Tuning a minibinder against a Chloroflexota CoA-binding protein

The most distinctive residue of this site is a tryptophan on one of the target's helices, beside loops rich in proline, valine and glycine. The target is a CoA-binding protein from a Chloroflexota bacterium, possibly a single domain, and the binder has 66 residues. Every structure and binding verdict here comes from computation rather than experiment.

Target sequence: MRGIIDEAINHKIWAIVGASENTEKFGNRIYRNLKQAGYTVYGVNPNAESVDGDPIYPTLKDLPEKPDVVDVVVPSWVGRRVATEAAELGIPIFWLQPGAESEELIAYATELGLQVIHHHCAMVEKKVWPGGVHVSAHEA

Starting binder: DEDDYRFYRRYMRLRREFKRLANNPEFRRLLAADDDSEYGNRGDDISIPDYSFRTLARIIARVLGR

A model of the two together, with the target as the first chain:
């Protein structure tokens, strides 16, 4: 799994499934954290319209460009539909944030041919791109 | 940054408590009564990403007598 994590953090274009305006939710924090670090992030949430001043898209299919990583911050039964869509679109990396995983979802996404990350947090593993915020707890 | 790392550590602590309390009837009752769920519950299934940090912390603290 470390090799997949290293690959994922070196891809600049991410989708955050579960992003919303609610600053008390993990999806909002992850979105803002990666955006500040210089990633190109898109929020995906059929029940939300914007996050951190940016538009949110209802589905992965609606994104203006194909992400290299889908970061999942939704319940596992929602994540199953996301895995199907990611595989159909040829998105290679499926990152289940802590709490979004289940044994069934990990197995399903793996069977679809996705490279699955689980039990790791993108905020911890991320890099900082040129022009991003330099100070990060996981960089110390 | 420091705030993000502190948030992550608090989230992981809350996740651990959530898993421990997942079958506790009072915990489930209090979660069901809260309107914070964005994706809705599926039968007996509950999921930590569906709730805000504040809601989880408050309910966990109440159930644990803190």
């Amino acid at each position: 799994m470390r090799g997949i994590i290293d690959e994922a953090i070196n891809h600049k274009i991410w989708a955050i499934v579960g992003a919303s305006e609610n600053t008390e939710k993990f999806g909002n924090r992850i979105y803002r954290n990666l955006k500040q670090a210089g990633y190109t992030v898109y929020g995906v949430n059929p029940n939300a319209e914007s996050v951190d001043g940016d538009p949110i898209y209802p589905t992965l299919k609606d994104l203006p460009e194909k992400p290299d990583v889908v970061d999942v911050v939704v319940p596992s039964w929602v994540g199953r539909r996301v895995a199907t869509e990611a595989a159909e679109l040829g998105i290679p990396i499926f990152w289940l944030q802590p709490g979004a995983e289940s044994e069934e979802l990990i197995a399903y996404a793996t069977e679809l041919g996705l490279q699955v990350i689980h039990h790791h947090c993108a905020m911890v593993e991320k890099k900082v791109w040129p022009g991003g915020v330099h100070v990060s707890a996981h960089e110390a | 940054d420091e705030d993000d790392y502190r948030f992550y550590r608090r989230y992981m602590r809350l996740r651990r408590e959530f898993k421990r309390l997942a079958n506790n009837p009072e915990f489930r009752r209090l979660l069901a009564a809260d309107d914070d769920s964005e994706y809705g519950n599926r039968g007996d299934d509950i999921s930590i990403p569906d709730y805000s940090f504040r809601t989880l912390a408050r309910i966990i603290a109440r159930v644990l007598g803190r």

The binder's first helix lies against the target's Phe26, Arg29 and Pro98. A long binder loop runs past the target's Lys25, Asn45 and the stretch from Val73 to Val78, which includes the tryptophan, Trp77. The binder's third helix begins at the target's Glu24. Each step makes substitutions in the template, meaning the best design so far.

Step 1 is Y39L, and the binder bearing it is predicted to perform like the template. The loop residue Tyr39 hydrogen bonds to the target's Asn45 and rests on Val74, Pro75 and Val78. Leucine keeps only Val74 and Pro75, while the binder's Glu38 moves its hydrogen bond from the target's Asn45 to Ser20. Nonpolar contact seems to be enough here, so the template keeps its tyrosine.

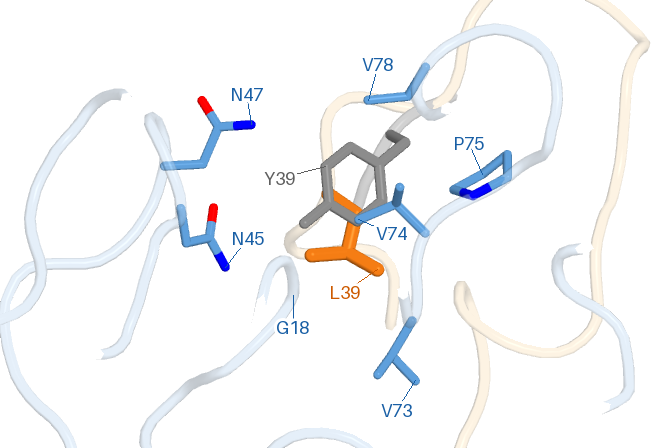
Y39L near the target's Asn45, Val74, Pro75 and Val78, with the old side chain gray, the new one orange and target residues blue. Throughout, dashed lines are the polar contacts of just the one model drawn; some don't hold up in repeat predictions, and the text doesn't count them.

Step 2 combines D1N and F7R, and shows a predicted loss of affinity against the template. Asp1 only grazes the target's Ser136, but Phe7, in the first helix, lies against the target's Phe26 and Arg29. The variant cannot be placed reliably, so its contacts are unknown. Putting a positive charge beside Arg29 is a plausible cause, though the substitutions are not separated.

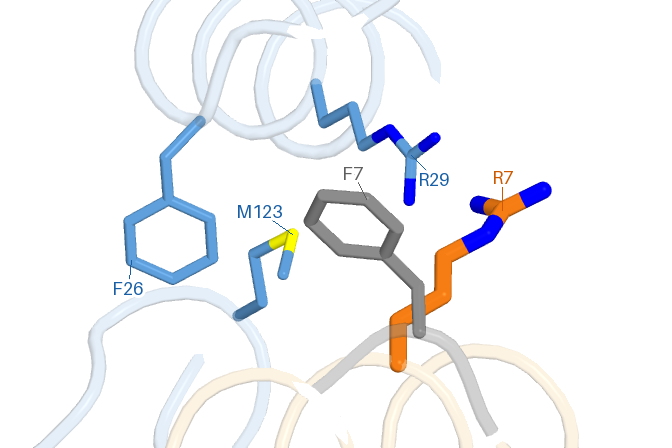
F7R with the target's Phe26, Arg29 and Met123.

In step 3, S47I appears in the model to compromise binding. Ser47 sits in the binder's loop against the target's Pro75 and Trp77. There is no trustworthy pose for isoleucine, but a larger, branched side chain may not fit between the loop and those rings.

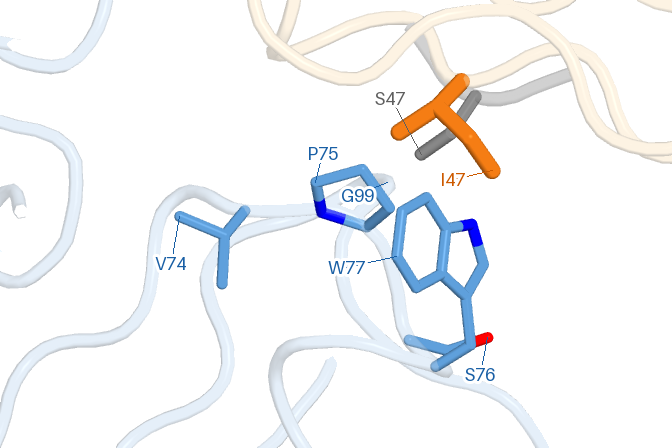
S47I with the target's Pro75, Trp77 and Gly99.

For step 4, E38A with S47M, the interface is computed to bind worse. Alanine cannot make Glu38's salt bridge to the target's Lys25 or its hydrogen bond to Asn45, and methionine again adds bulk by the target's Pro75 and Trp77. The pose is uncertain and either could be responsible, although the result echoes S47I.

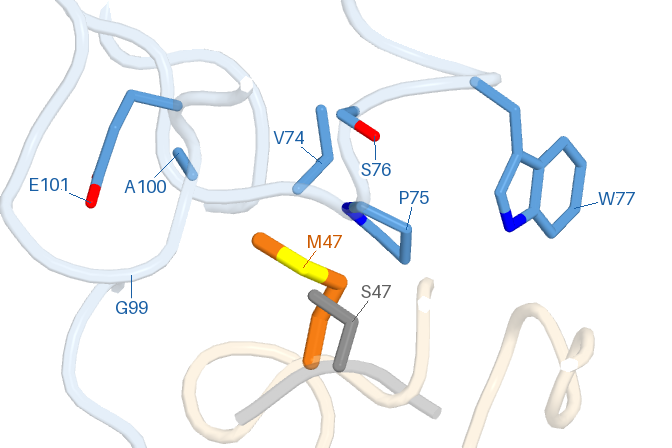
S47M with the target's Pro75, Trp77 and Glu101.

According to the structural model, D45V in step 5 leaves binding unaffected. The binder's Asp45 leans on the target's Trp77, whereas valine makes no lasting contact. The binder's Ser47 also leaves that ring, but its Tyr39 reaches it and its Tyr11 picks up the target's Cys121. These shifts may cancel out.

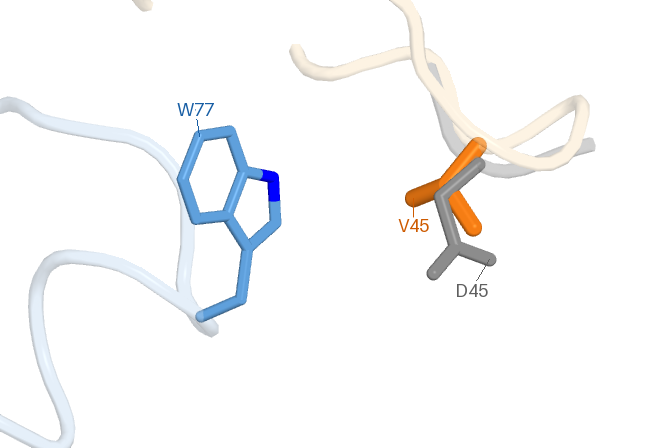
D45V beside the target's Trp77.

In step 6, the R54A variant's hold on the target is predicted to be about as strong as the template's. Arg54, in the third helix, lies along the target's Glu24 and forms a salt bridge with it, while alanine hardly reaches it. Surface salt bridges often contribute little because water solvates the separated charges well, which may apply here.

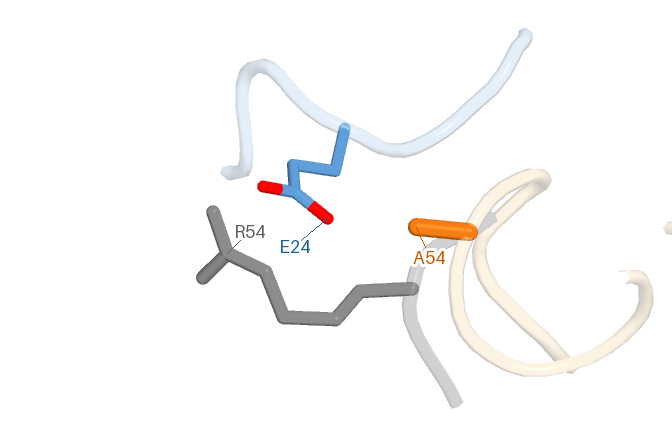
R54A beside the target's Glu24.

The binder bearing E38F, step 7, is modelled as performing like the template. Phenylalanine gives up the bonds to the target's Lys25 and Asn45 and only brushes Gly18, Asn45 and Asn47. The binder's Asp36 gains a hydrogen bond to the target's Asn22, and its Ser47 loses Trp77. Glu38 looks dispensable, which points to methionine as the likelier problem in step 4.

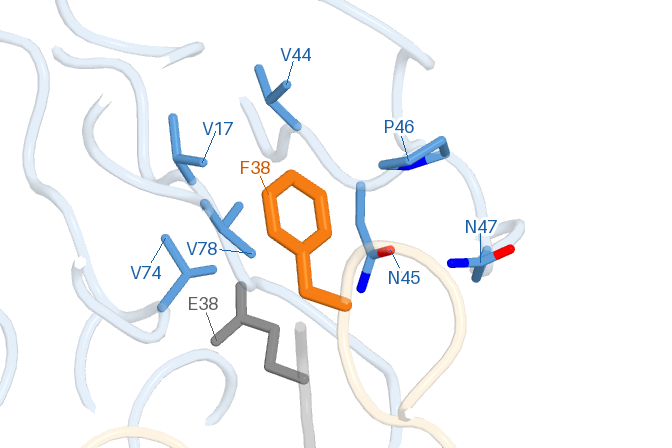
E38F near the target's Asn45, Pro46 and Asn47, with the old binder laid onto the new pose.

Step 8 pairs F7P with S52E, and shows a large predicted loss of affinity. No dependable pose emerges. Proline removes the ring that meets the target's Phe26 and Arg29 and tends to break helices. Glutamate puts a negative charge where the binder's Ser52 touches the target's Glu24. Either or both could account for the loss.

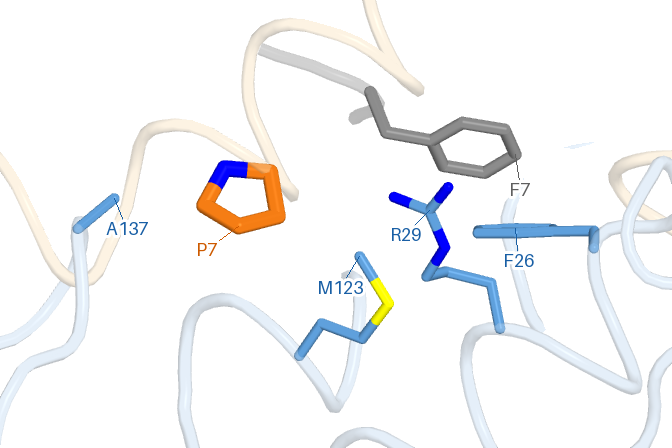
F7P near the target's Phe26 and Arg29, with the variant laid onto the earlier design's pose.

In step 9, S47V appears to weaken predicted binding. Again the model cannot settle on a pose. Even valine, modestly larger than serine, is disfavored by the target's Pro75 and Trp77. With isoleucine and methionine, this suggests the position needs serine's small size, its hydroxyl, or both.

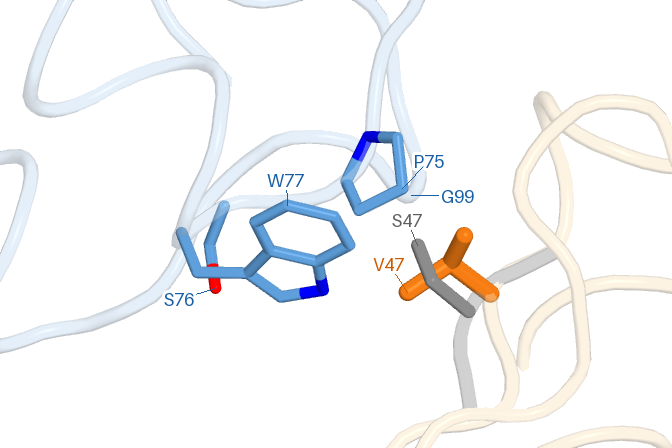
S47V with the target's Pro75, Ser76 and Trp77.

For step 10, F7Q with D50E, the computed interface binds no differently. Gln7 trades ring packing for a hydrogen bond to the target's Arg29. Glu50 keeps the loop's backbone hydrogen bond to the target's Lys25 and adds contact with Pro75. The binder's Glu38 gains hydrogen bonds to the target's Ser20 and Asn47, while its Arg10 comes close to the like-charged Arg29. In this combination at least, position 7 can do without an aromatic ring.

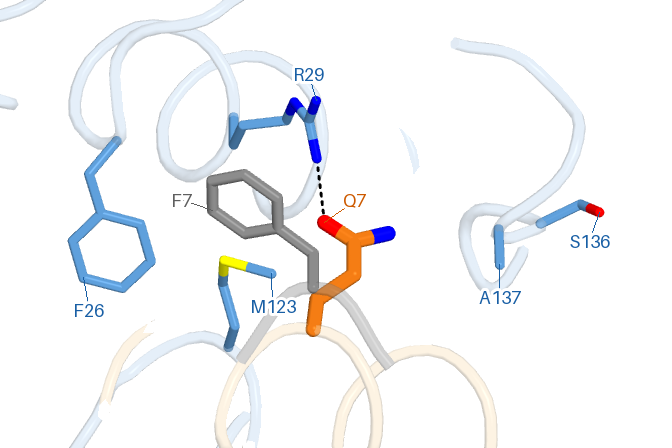
F7Q with the target's Phe26, Arg29 and Met123.

According to the model, R15Y with R54E in step 11 leaves binding about the same. Arg15, in the first helix, covers the target's Pro98 and Gly99 and forms a salt bridge with Glu101. Tyrosine preserves the packing and hydrogen bonds to Glu101 instead. Glu54 has little contact with the target's Glu24, and the binder's Glu38 adds a backbone hydrogen bond to the target's Asn47. Neither salt bridge seems essential.

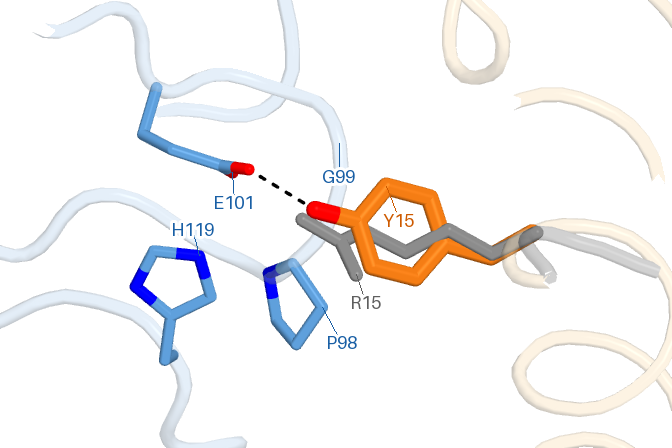
R15Y with the target's Pro98, Gly99 and Glu101.

In step 12, the variant with Y11L and S52A is predicted to hold the target far more weakly than the template does. Tyr11, in the first helix, contacts the target's Phe26 and Pro98 and hydrogen bonds to the Pro98 backbone, which leucine's side chain cannot do. Alanine removes Ser52's hydroxyl beside the target's Glu24. With no reliable pose the blame cannot be divided, and Ser52 was also changed in the large loss of step 8.

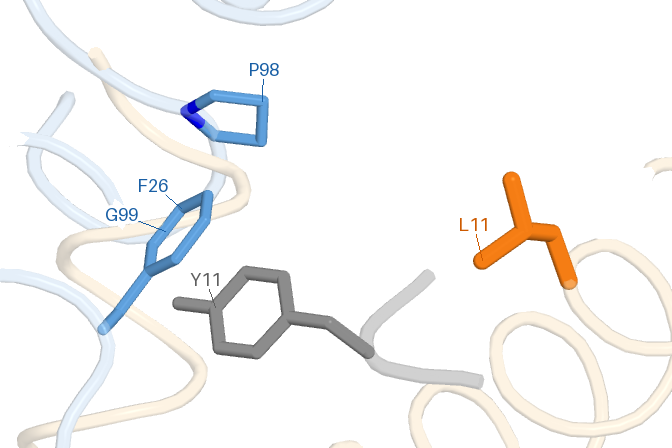
Y11L near the target's Phe26 and Pro98, with the variant laid onto the earlier design's pose.

The binder bearing R42I and Y51Q, step 13, is predicted to underperform the template by a wide margin. Arg42 lies on the target's Trp77, an arrangement that suits arginine's flat, charged end and that isoleucine cannot copy. Tyr51 only skims the target's Lys25, but might support the binder's loop. The pose is unresolved, so both explanations remain guesses.

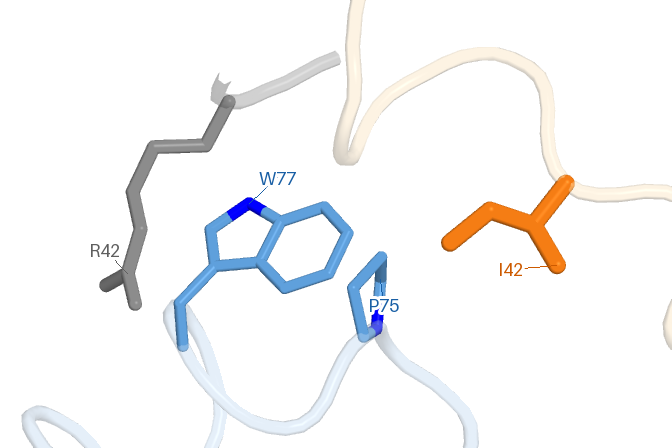
R42I near the target's Pro75 and Trp77, with the variant laid onto the earlier design's pose.

Step 14, Y5D with I46V, shows a computed loss of affinity. Tyr5, in the first helix, has no consistent target contact, and the loop's Ile46 just brushes the target's Trp77. The variant has no reliable pose, and those sparse contacts do not explain the result.

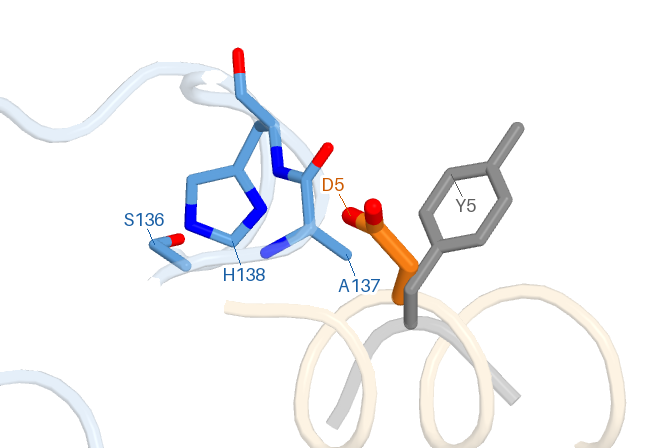
Y5D near the target's Ser136, Ala137 and His138, with the variant laid onto the earlier design's pose.

In step 15, F53V appears in the model to boost binding greatly. Phe53, at the start of the third helix, makes a backbone-to-backbone hydrogen bond with the target's Glu24. Valine keeps that bond and also packs against Glu24. The binder's Phe7 now reaches Glu24 too, its Tyr8 meets the target's Phe26, and its Glu38 gains the backbone bond to the target's Asn47, though its Tyr11 loses packing on Pro98. The smaller side chain may let the binder seat more closely. This variant becomes the template.

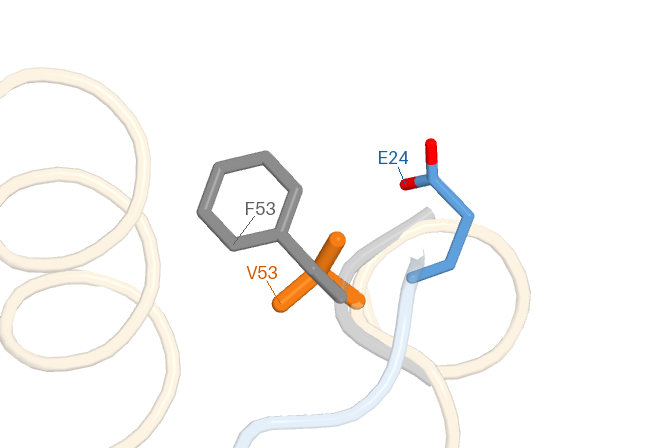
F53V beside the target's Glu24.

For step 16, R15Y with E38D, the interface is predicted to bind no differently from the new template. Tyr15 again covers the target's Pro98 and Gly99 and swaps the Glu101 salt bridge for a hydrogen bond. Asp38 retains the links to the target's Lys25, Asn45 and Asn47, and the binder's Tyr39 adds packing on Asn45. Both substitutions largely preserve their contacts, and neither is kept.

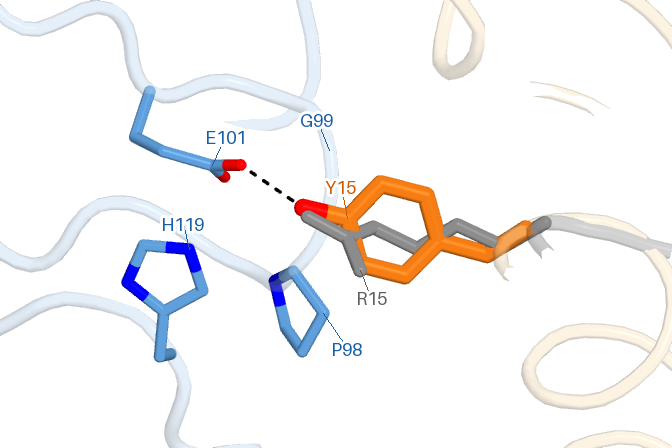
R15Y with the target's Pro98, Gly99, Glu101 and His119.

According to the structural model, Y5D with P49V in step 17 increases binding. Position 5 stays clear of the target as either residue. The loop's Pro49 sits among the target's Val73, Val74, Gly99 and Ala100, and valine keeps those contacts while adding Pro75. The binder's Tyr11 also regains its packing on the target's Pro98. Fuller coverage of this nonpolar patch is a reasonable explanation, but P49V is not tested alone. Both substitutions enter the template.

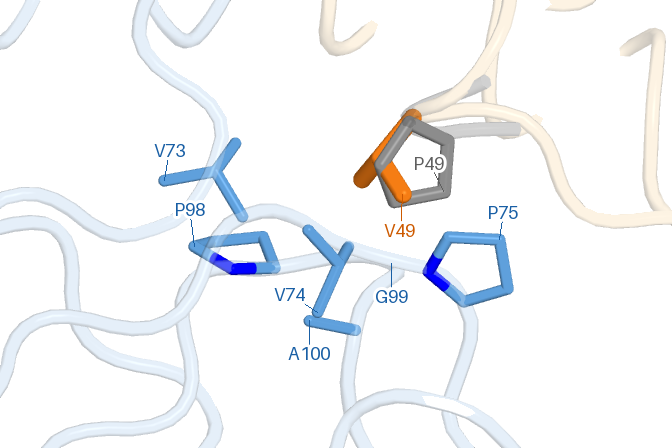
P49V among the target's Val73, Val74, Pro75, Gly99 and Ala100.

In step 18, the variant with A32E and D45K is predicted to bind about as strongly as the template. Position 32, in the second helix, stays off the interface, and Lys45 rests on the target's Trp77 as aspartate did. The binder's Arg15 and Ile48 lose the target's Gly99, and its Asp50 loses Pro75, at no apparent cost. Position 45 seems indifferent to charge, and the template stays as it is.

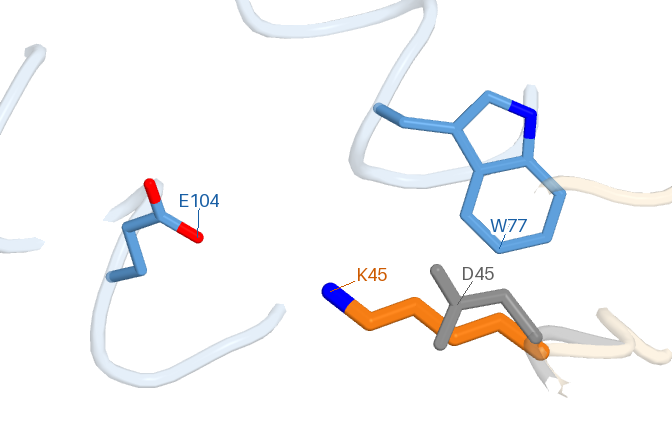
D45K with the target's Trp77 and Glu104.

The best design overall carries Y5D, P49V and F53V. It is predicted to bind far better than the starting binder, with a confidently modelled interface.

Final binder: DEDDDRFYRRYMRLRREFKRLANNPEFRRLLAADDDSEYGNRGDDISIVDYSVRTLARIIARVLGR

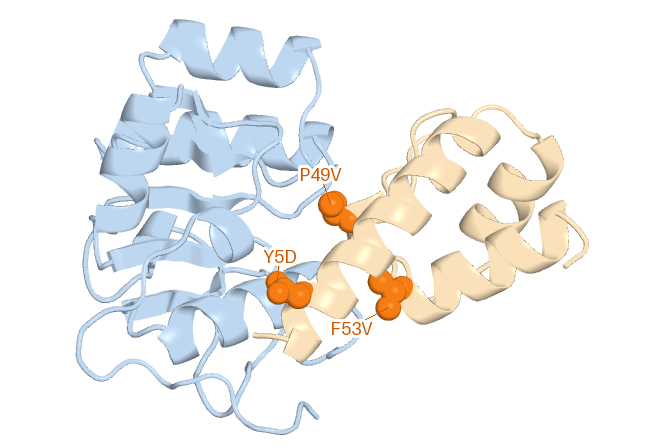
The final complex, with the target pale blue, the binder pale orange and the side chains that differ from the start as orange spheres.

The predictions favor a binder that fits closely against the target's loops. The clearest preference is valine over phenylalanine at binder position 53, with its backbone bonded to the target's Glu24. Valine at 49 suits the patch from the target's Val73 to Pro75 plus Gly99 and Ala100, though its gain is shared with Y5D. Position 47 favors serine against the target's Pro75 and Trp77, so larger hydrophobic side chains are best avoided there.

In the first helix, the favored design uses Phe7, Tyr8 and Tyr11 around the target's Phe26, with Asp3 and Asp4 pairing with the target's Arg29. On evidence from paired substitutions only, it is prudent to keep the binder's Tyr11, Arg42, Ile46, Tyr51 and Ser52, and to avoid arginine or proline at 7. Binder positions 15, 38, 39, 45 and 54 accept a range of replacements in the model, so close packing appears to matter more here than any one of the salt bridges tested.